Swapping residues in a minibinder against a DUF779 domain-containing protein

The target, a DUF779 domain-containing protein from Alphaproteobacteria: MPDRVLFTPKARELLLQLLADHGPLIFHVSGGCCEGSAPMCFRQADFRVGPGDVLLGAVEGCPFYVGPEQFAYWAYSELTVDVTDGGGDSFSLEAADGLRFIVRSRLFTDAEANELDAMGPPPRGPIGAANTEFRSNDQLA

The starting binder: PLTEAMRKSLKEKLLAGDASELPDYKRDQYEFLKGRIPYNPEEFEEFVDKFLDMYDKELKKQQ

The two are predicted to dock like this:
Amino acid sequence: MPDRVLFTPKARELLLQLLADHGPLIFHVSGGCCEGSAPMCFRQADFRVGPGDVLLGAVEGCPFYVGPEQFAYWAYSELTVDVTDGGGDSFSLEAADGLRFIVRSRLFTDAEANELDAMGPPPRGPIGAANTEFRSNDQLA
Amino acid sequence: PLTEAMRKSLKEKLLAGDASELPDYKRDQYEFLKGRIPYNPEEFEEFVDKFLDMYDKELKKQQ
């Protein structure tokens, strides 16, 4: 089964530092006007998942959500989360370190897309007790 | 940049949930974050202060 979200080694390293410093984390991409497609990283306790938010997966147990409108653009895209310099003014946790999570994408192949379609849509809303859970994605991008 | 008077007036409005004087992109950000982060009153004021700090820095970068 193809993964919808991957973290580069640099992004995973930053995630682990933030996890150690802040406890459980959550990622959200709103598709908002000034943030573009960049993910924001919050403490899980500080962020309320909306009922339409789409769970794409998890990394190190930290869920990665996207807003419903942005999911319409990414339903058939593999996302790779990376890190760059220069985000000092943001509500995202990594900004305090002068860093910024970013995302790049590729389209799934036809075979990957068919496999995802056969599995049904990703879950929406807060993490539930369903057997299908997000899992940490160890693949490198 | 925000003068002290402008910031004080805007803070009072944002604490009351009134974002009508923000430009569209900033209003959208305020409404999104306000709707997703649970706050007690002290935490909400801290959010508004940080929000205004960021907005002021953005305005200074334009100048």

Every structure and binding outcome here is a computed prediction, not a measurement.

Q: Does the variant with proline in place of the binder's Arg36 show enhanced predicted affinity over the parent sequence, the best design so far?

A: No, greatly diminished. Arg36, in the second helix, lies against target Phe47, forms a backbone hydrogen bond with target Arg48 and makes a salt bridge to target Asp53. Proline has neither the charge nor a backbone NH, and the variant cannot be placed reliably.

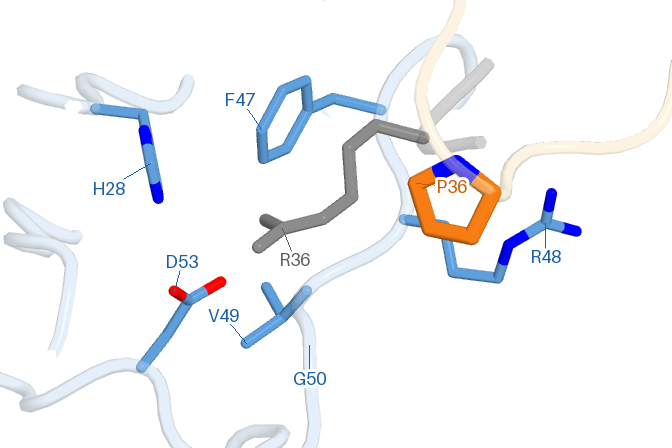
Proline in place of Arg36, overlaid on the parent's pose near target Phe47, Arg48 and Asp53, with the old side chain gray, the new one orange and target residues blue. Here and below, any dashes link polar atoms that lie close in one sampled model; the text counts only contacts that most of the models share.

Q: Would proline in place of the binder's Phe32 give weaker or stronger predicted binding?

A: Weaker, most likely. This second-helix ring rests against target His28, Ser30 and Phe47. Proline removes that broad surface and may distort the helix, and the binding position becomes uncertain.

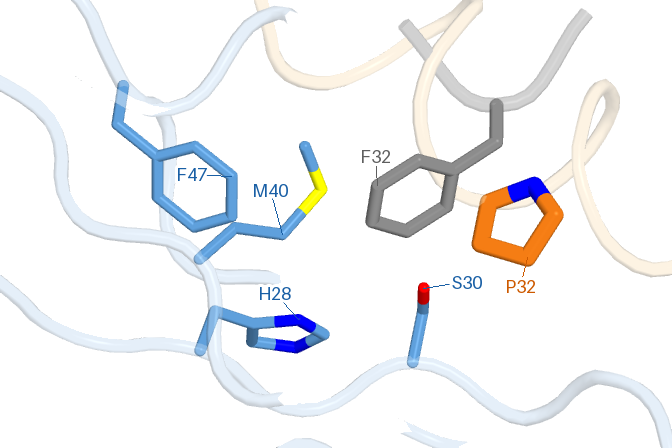
Proline in place of Phe32, with target His28, Ser30 and Phe47.

Q: Rank tryptophan in place of the binder's Arg36 against the parent sequence: which is predicted to bind more strongly?

A: The parent, by far. The variant has no dependable pose. Tryptophan offers plenty of surface, but bulk apparently cannot replace arginine's pairing with target Asp53.

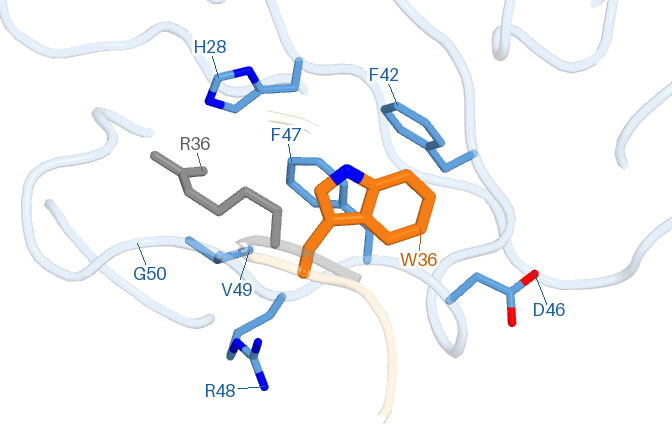
Tryptophan in place of Arg36, overlaid on the parent's pose near target His28, Phe47 and Arg48.

Q: Is tryptophan in place of the binder's Phe51 worth pursuing for binding?

A: Not for binding; the prediction is about unchanged. Both rings meet target Phe91 from the third helix. Binder Ile37 now reaches Phe91 too, without evident benefit, so Phe51 stays.

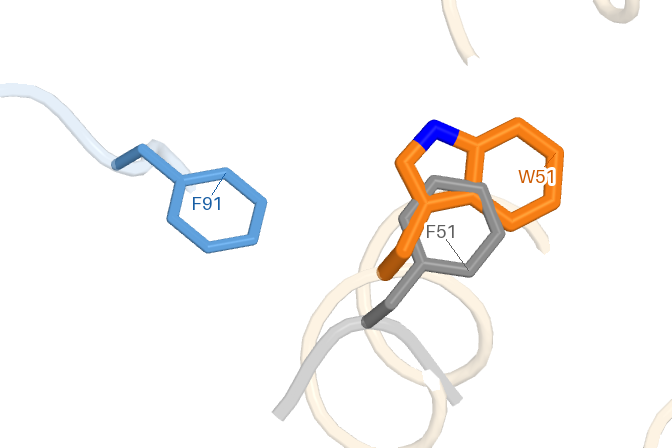
Tryptophan in place of Phe51, with target Phe91.

Q: Does glutamate in place of the binder's Lys57 enhance predicted affinity?

A: No, it is comparable. Lys57, in the third helix, forms a salt bridge with target Asp89, while glutamate makes no lasting contact. The bridge seems dispensable, perhaps because water competes for these charges. The swap is not kept.

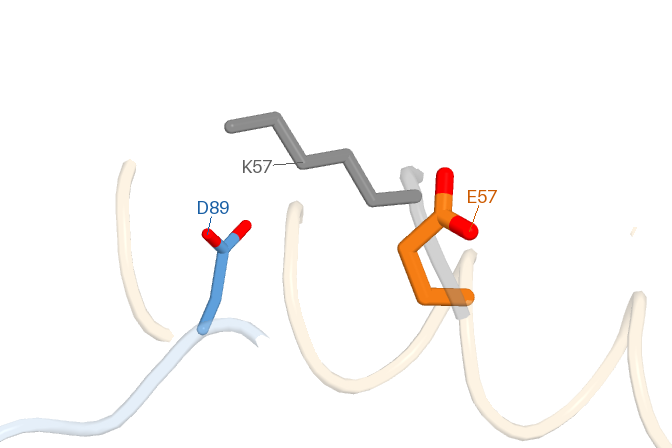
Glutamate in place of Lys57, with target Asp89.

Q: Would glutamate in place of the binder's Lys50 give weaker or stronger predicted binding?

A: Probably neither; roughly equal. Either side chain leans on target Phe91 from the third helix, suggesting that its carbon atoms matter more than its charge. The bridge from binder Lys57 to target Asp89 disappears, again at little cost. Lys50 stays.

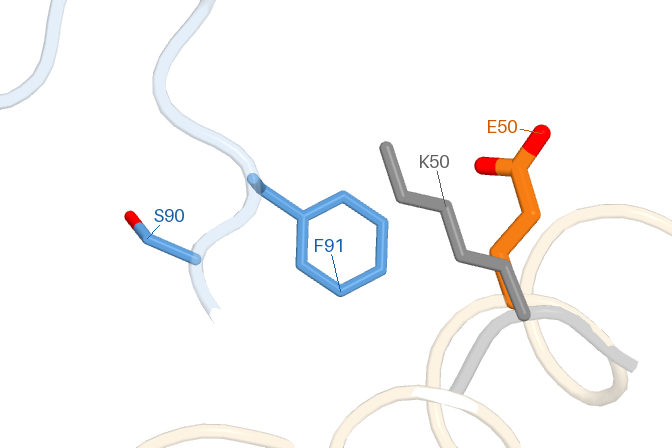
Glutamate in place of Lys50, with target Ser90 and Phe91.

Q: Rank the variant with lysines in place of the binder's Phe32 and Arg36 against the parent sequence: which has the stronger predicted binding?

A: The parent, by a wide margin. The variant finds no convincing position on the target. Lysine lacks Phe32's ring, and although it keeps Arg36's charge, it offers target Asp53 a different reach and hydrogen-bonding geometry. Either swap, or both, could be responsible.

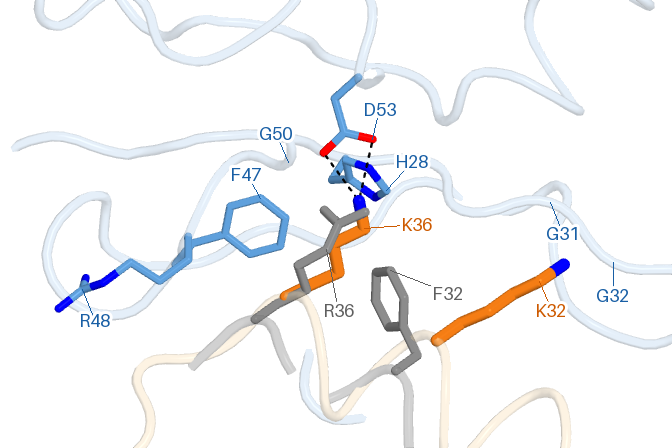
Lysines in place of Phe32 and Arg36, with target His28, Phe47, Arg48 and Asp53.

Q: Is glutamate in place of the binder's Phe47 worth pursuing for binding?

A: No, it is predicted to bind far worse. The binder's Phe47, in the third helix, contacts target Phe91, and with glutamate no trustworthy pose emerges. A carboxylate probably suits this oily spot poorly and may also unsettle the binder's fold.

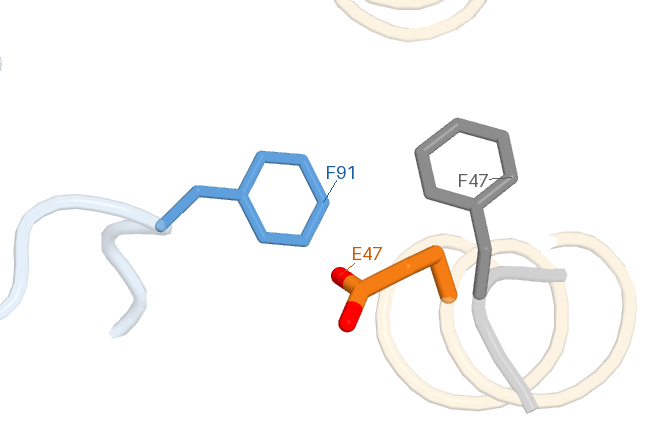
Glutamate in place of binder Phe47, with target Phe91.

Q: Does isoleucine in place of the binder's Arg36 enhance predicted affinity?

A: No, it is sharply diminished, and the placement is unreliable. Isoleucine could supply nonpolar surface for target Phe47, but it is short and has no charge for target Asp53, which may explain the loss.

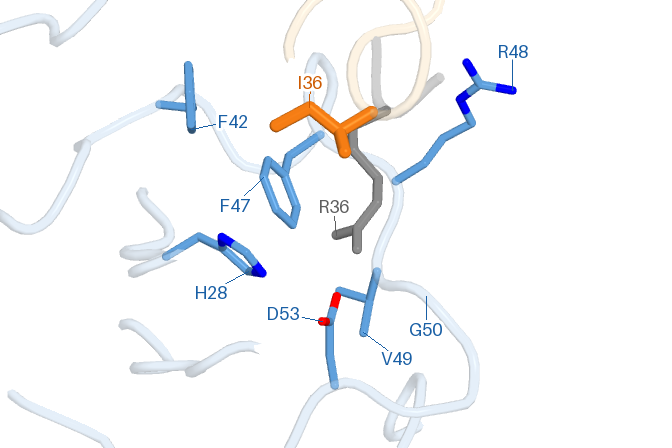
Isoleucine in place of Arg36, with target Phe47, Arg48 and Asp53.

Q: Would isoleucine in place of the binder's Pro38 give weaker or stronger predicted binding?

A: Stronger, most likely. Pro38, in the loop after the second helix, only grazes target Arg48. Isoleucine settles against target Asp46 and Arg48 and forms a backbone hydrogen bond with Asp46. The gain plausibly comes from both the added surface and the backbone NH that proline lacks. This variant becomes the parent sequence.

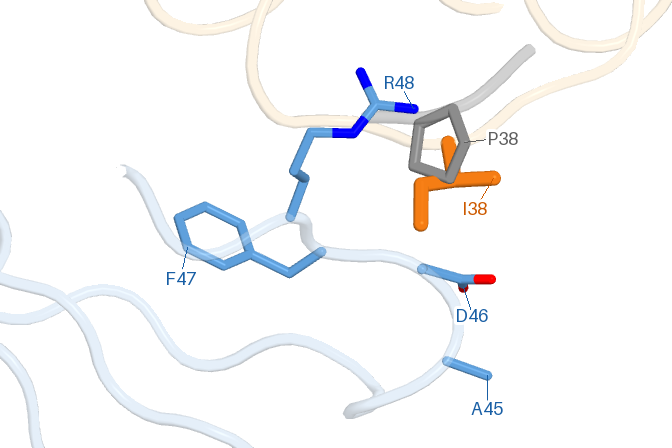
Isoleucine in place of Pro38, with target Asp46, Phe47 and Arg48.

Q: Rank lysine in place of the binder's Leu33 against the parent sequence: which is predicted to bind more strongly?

A: The parent, by a long way. Leu33, in the second helix, touches target Phe91. Lysine keeps that contact and adds a salt bridge to target Glu35, so the contacts alone do not explain the drop. Putting a charge in a nonpolar setting may cost more than the bridge repays.

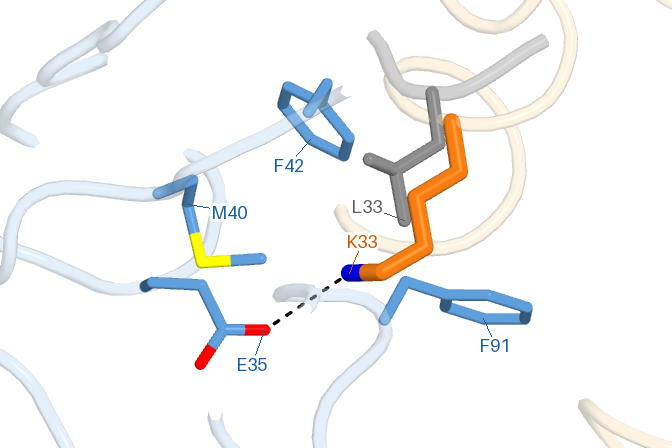
Lysine in place of Leu33, with target Glu35, Phe42 and Phe91.

Q: Is serine in place of the binder's Gly35 worth pursuing for binding?

A: Not for binding; it is predicted to be much the same. Gly35, late in the second helix, hydrogen-bonds through its backbone to target Arg48, which serine only brushes. That bond appears to count for little, and Gly35 stays.

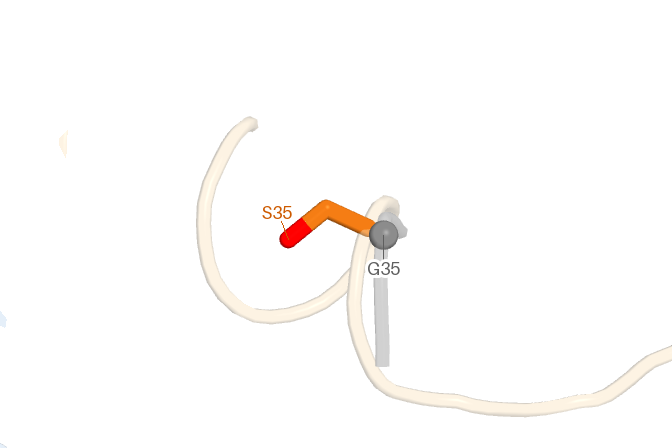
Serine in place of Gly35, with no target residue close enough to draw.

Q: Does the variant with proline in place of the binder's Arg36 and tyrosine in place of its Phe47 show enhanced predicted affinity?

A: No, greatly diminished, with no credible pose. In this parent, Arg36 also hydrogen-bonds to target His28, so proline has still more to replace. Since proline alone was very damaging earlier, little can be concluded about tyrosine beside target Phe91.

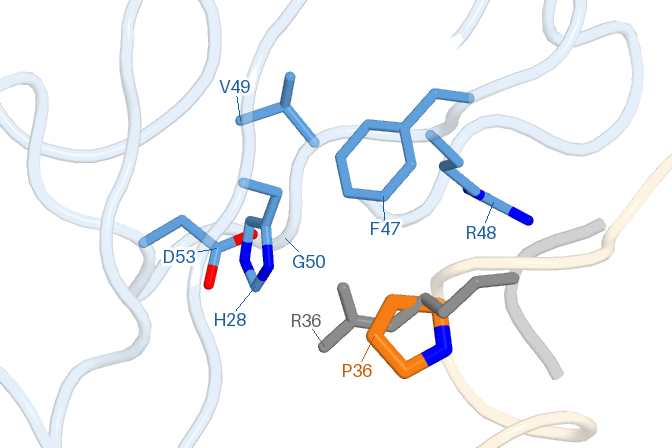
Proline in place of Arg36, with target His28, Phe47, Arg48 and Asp53.

Q: Would threonine in place of the binder's Arg36 give weaker or stronger predicted binding?

A: Much weaker, most likely. Threonine preserves the contact with target Phe47 and the backbone bond to target Arg48, and binder Ile37 gains a contact with that same Phe47. What vanishes is the salt bridge to target Asp53 and the hydrogen bond to target His28. This points to arginine's long, charged side chain as the important part.

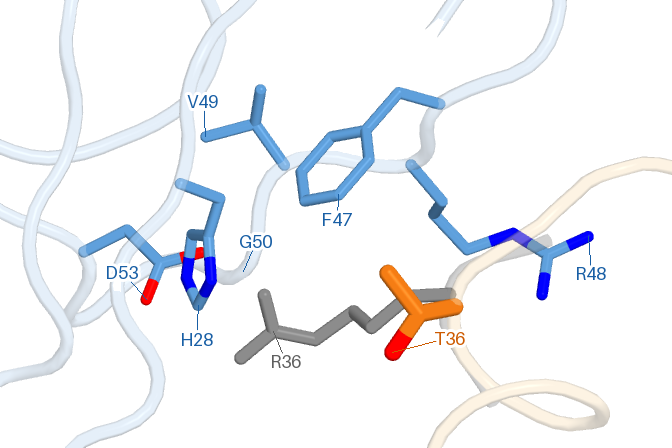
Threonine in place of Arg36, with target His28, Phe47, Arg48 and Asp53.

Q: Rank the variant with glutamate in place of the binder's Leu33 and lysine in place of its Arg36 against the parent sequence: which has the stronger predicted binding?

A: The parent, by far. The variant's position is uncertain. Glutamate puts a charge where leucine met target Phe91, and lysine may not reproduce arginine's bonds to target His28 and Asp53. Neither swap is tested alone, so their effects cannot be separated.

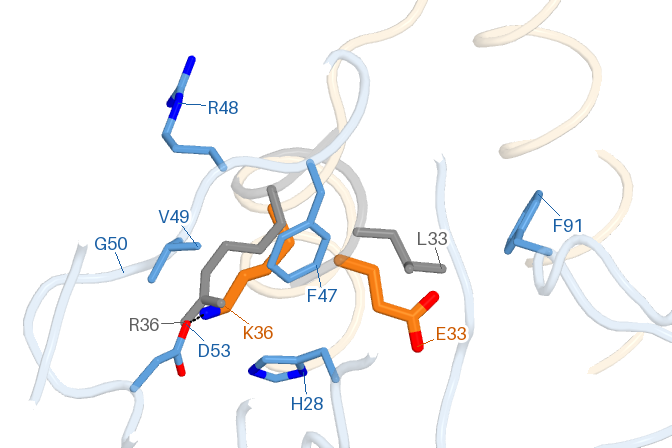
Glutamate in place of Leu33 and lysine in place of Arg36, with target His28, Phe47, Asp53 and Phe91.

Q: Is the variant with isoleucines in place of the binder's Tyr25 and Phe47 worth pursuing for binding?

A: Yes, it is predicted to bind better. Tyr25, in the second helix, only skims target Cys33 and Cys34, and Ile25 makes no persistent target contact. Ile47 meets target Phe91 as phenylalanine did, suggesting that this position needs nonpolar character but not a ring. The contacts do not explain the gain or show which swap provides it. Both pass into the parent sequence.

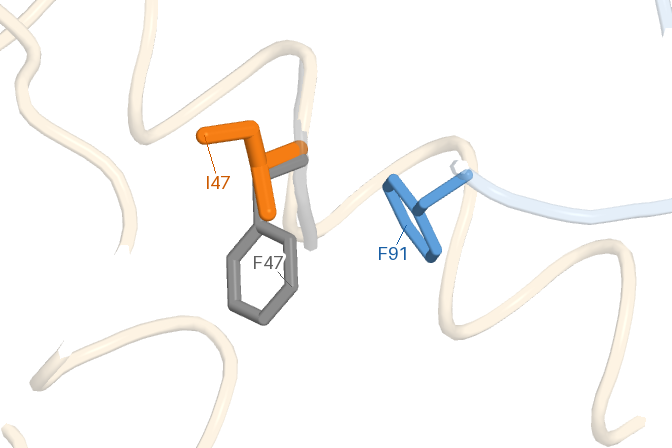
Isoleucine in place of binder Phe47, with target Phe91.

Q: Does leucine in place of the binder's Ile37 enhance predicted affinity?

A: Yes, it is enhanced. Both residues rest on target Phe42 from the loop, so no new contact accounts for the change. Leucine branches farther from the backbone and may fit more comfortably. This variant becomes the parent sequence.

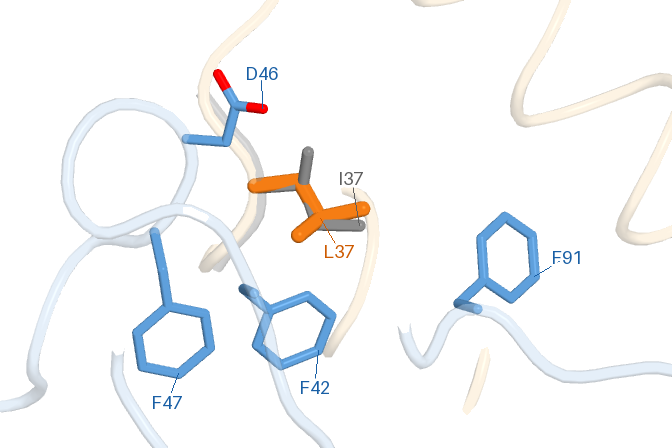
Leucine in place of Ile37, with target Phe42, Phe47 and Phe91.

Q: Would glutamine in place of the binder's Leu14 give weaker or stronger predicted binding?

A: Far weaker, most likely. Leu14, in the first helix, has no regular contact with the target, yet the variant loses its well-defined pose. The effect is presumably indirect: leucine may help hold the binder's helices together in a way polar glutamine cannot.

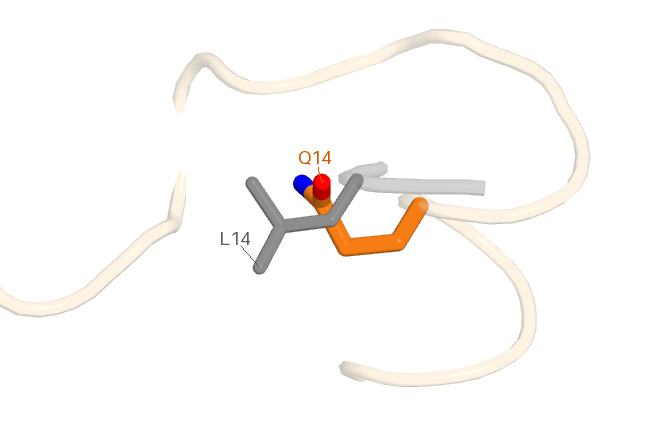
Glutamine in place of Leu14, with no target residue close enough to draw.

The best design carries Ile25, Leu37, Ile38 and Ile47. It is predicted to bind far better than the starting binder, with a confidently modelled interface.

Its sequence: PLTEAMRKSLKEKLLAGDASELPDIKRDQYEFLKGRLIYNPEEFEEIVDKFLDMYDKELKKQQ

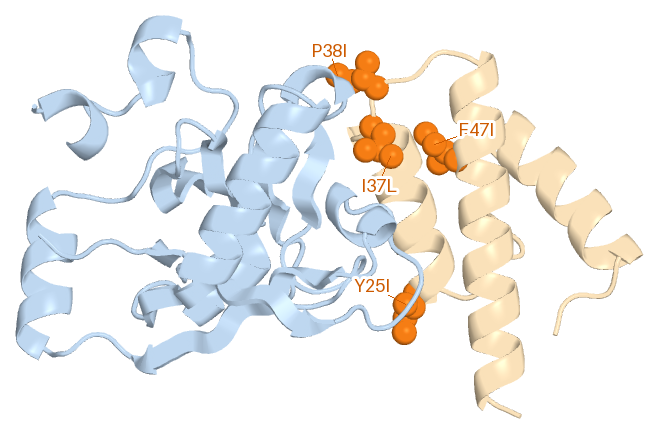
The final complex, with the target pale blue, the binder pale orange and side chains that differ from the start as orange spheres.

The predictions favor arginine at binder position 36, lying along target Phe47 and reaching target Asp53, with Phe32 covering target His28 and Phe47. In the loop, they favor leucine at 37 against target Phe42 and isoleucine at 38, whose backbone bonds to target Asp46. Around target Phe91 they favor nonpolar side chains: leucine at binder position 33 and isoleucine at 47, the latter tested only together with Ile25. Binder positions 35, 50, 51 and 57 tolerate the swaps tried. The changes to avoid, on these predictions, are replacing Arg36, putting proline at 32, placing a charge at 33 or 47, and making Leu14 polar.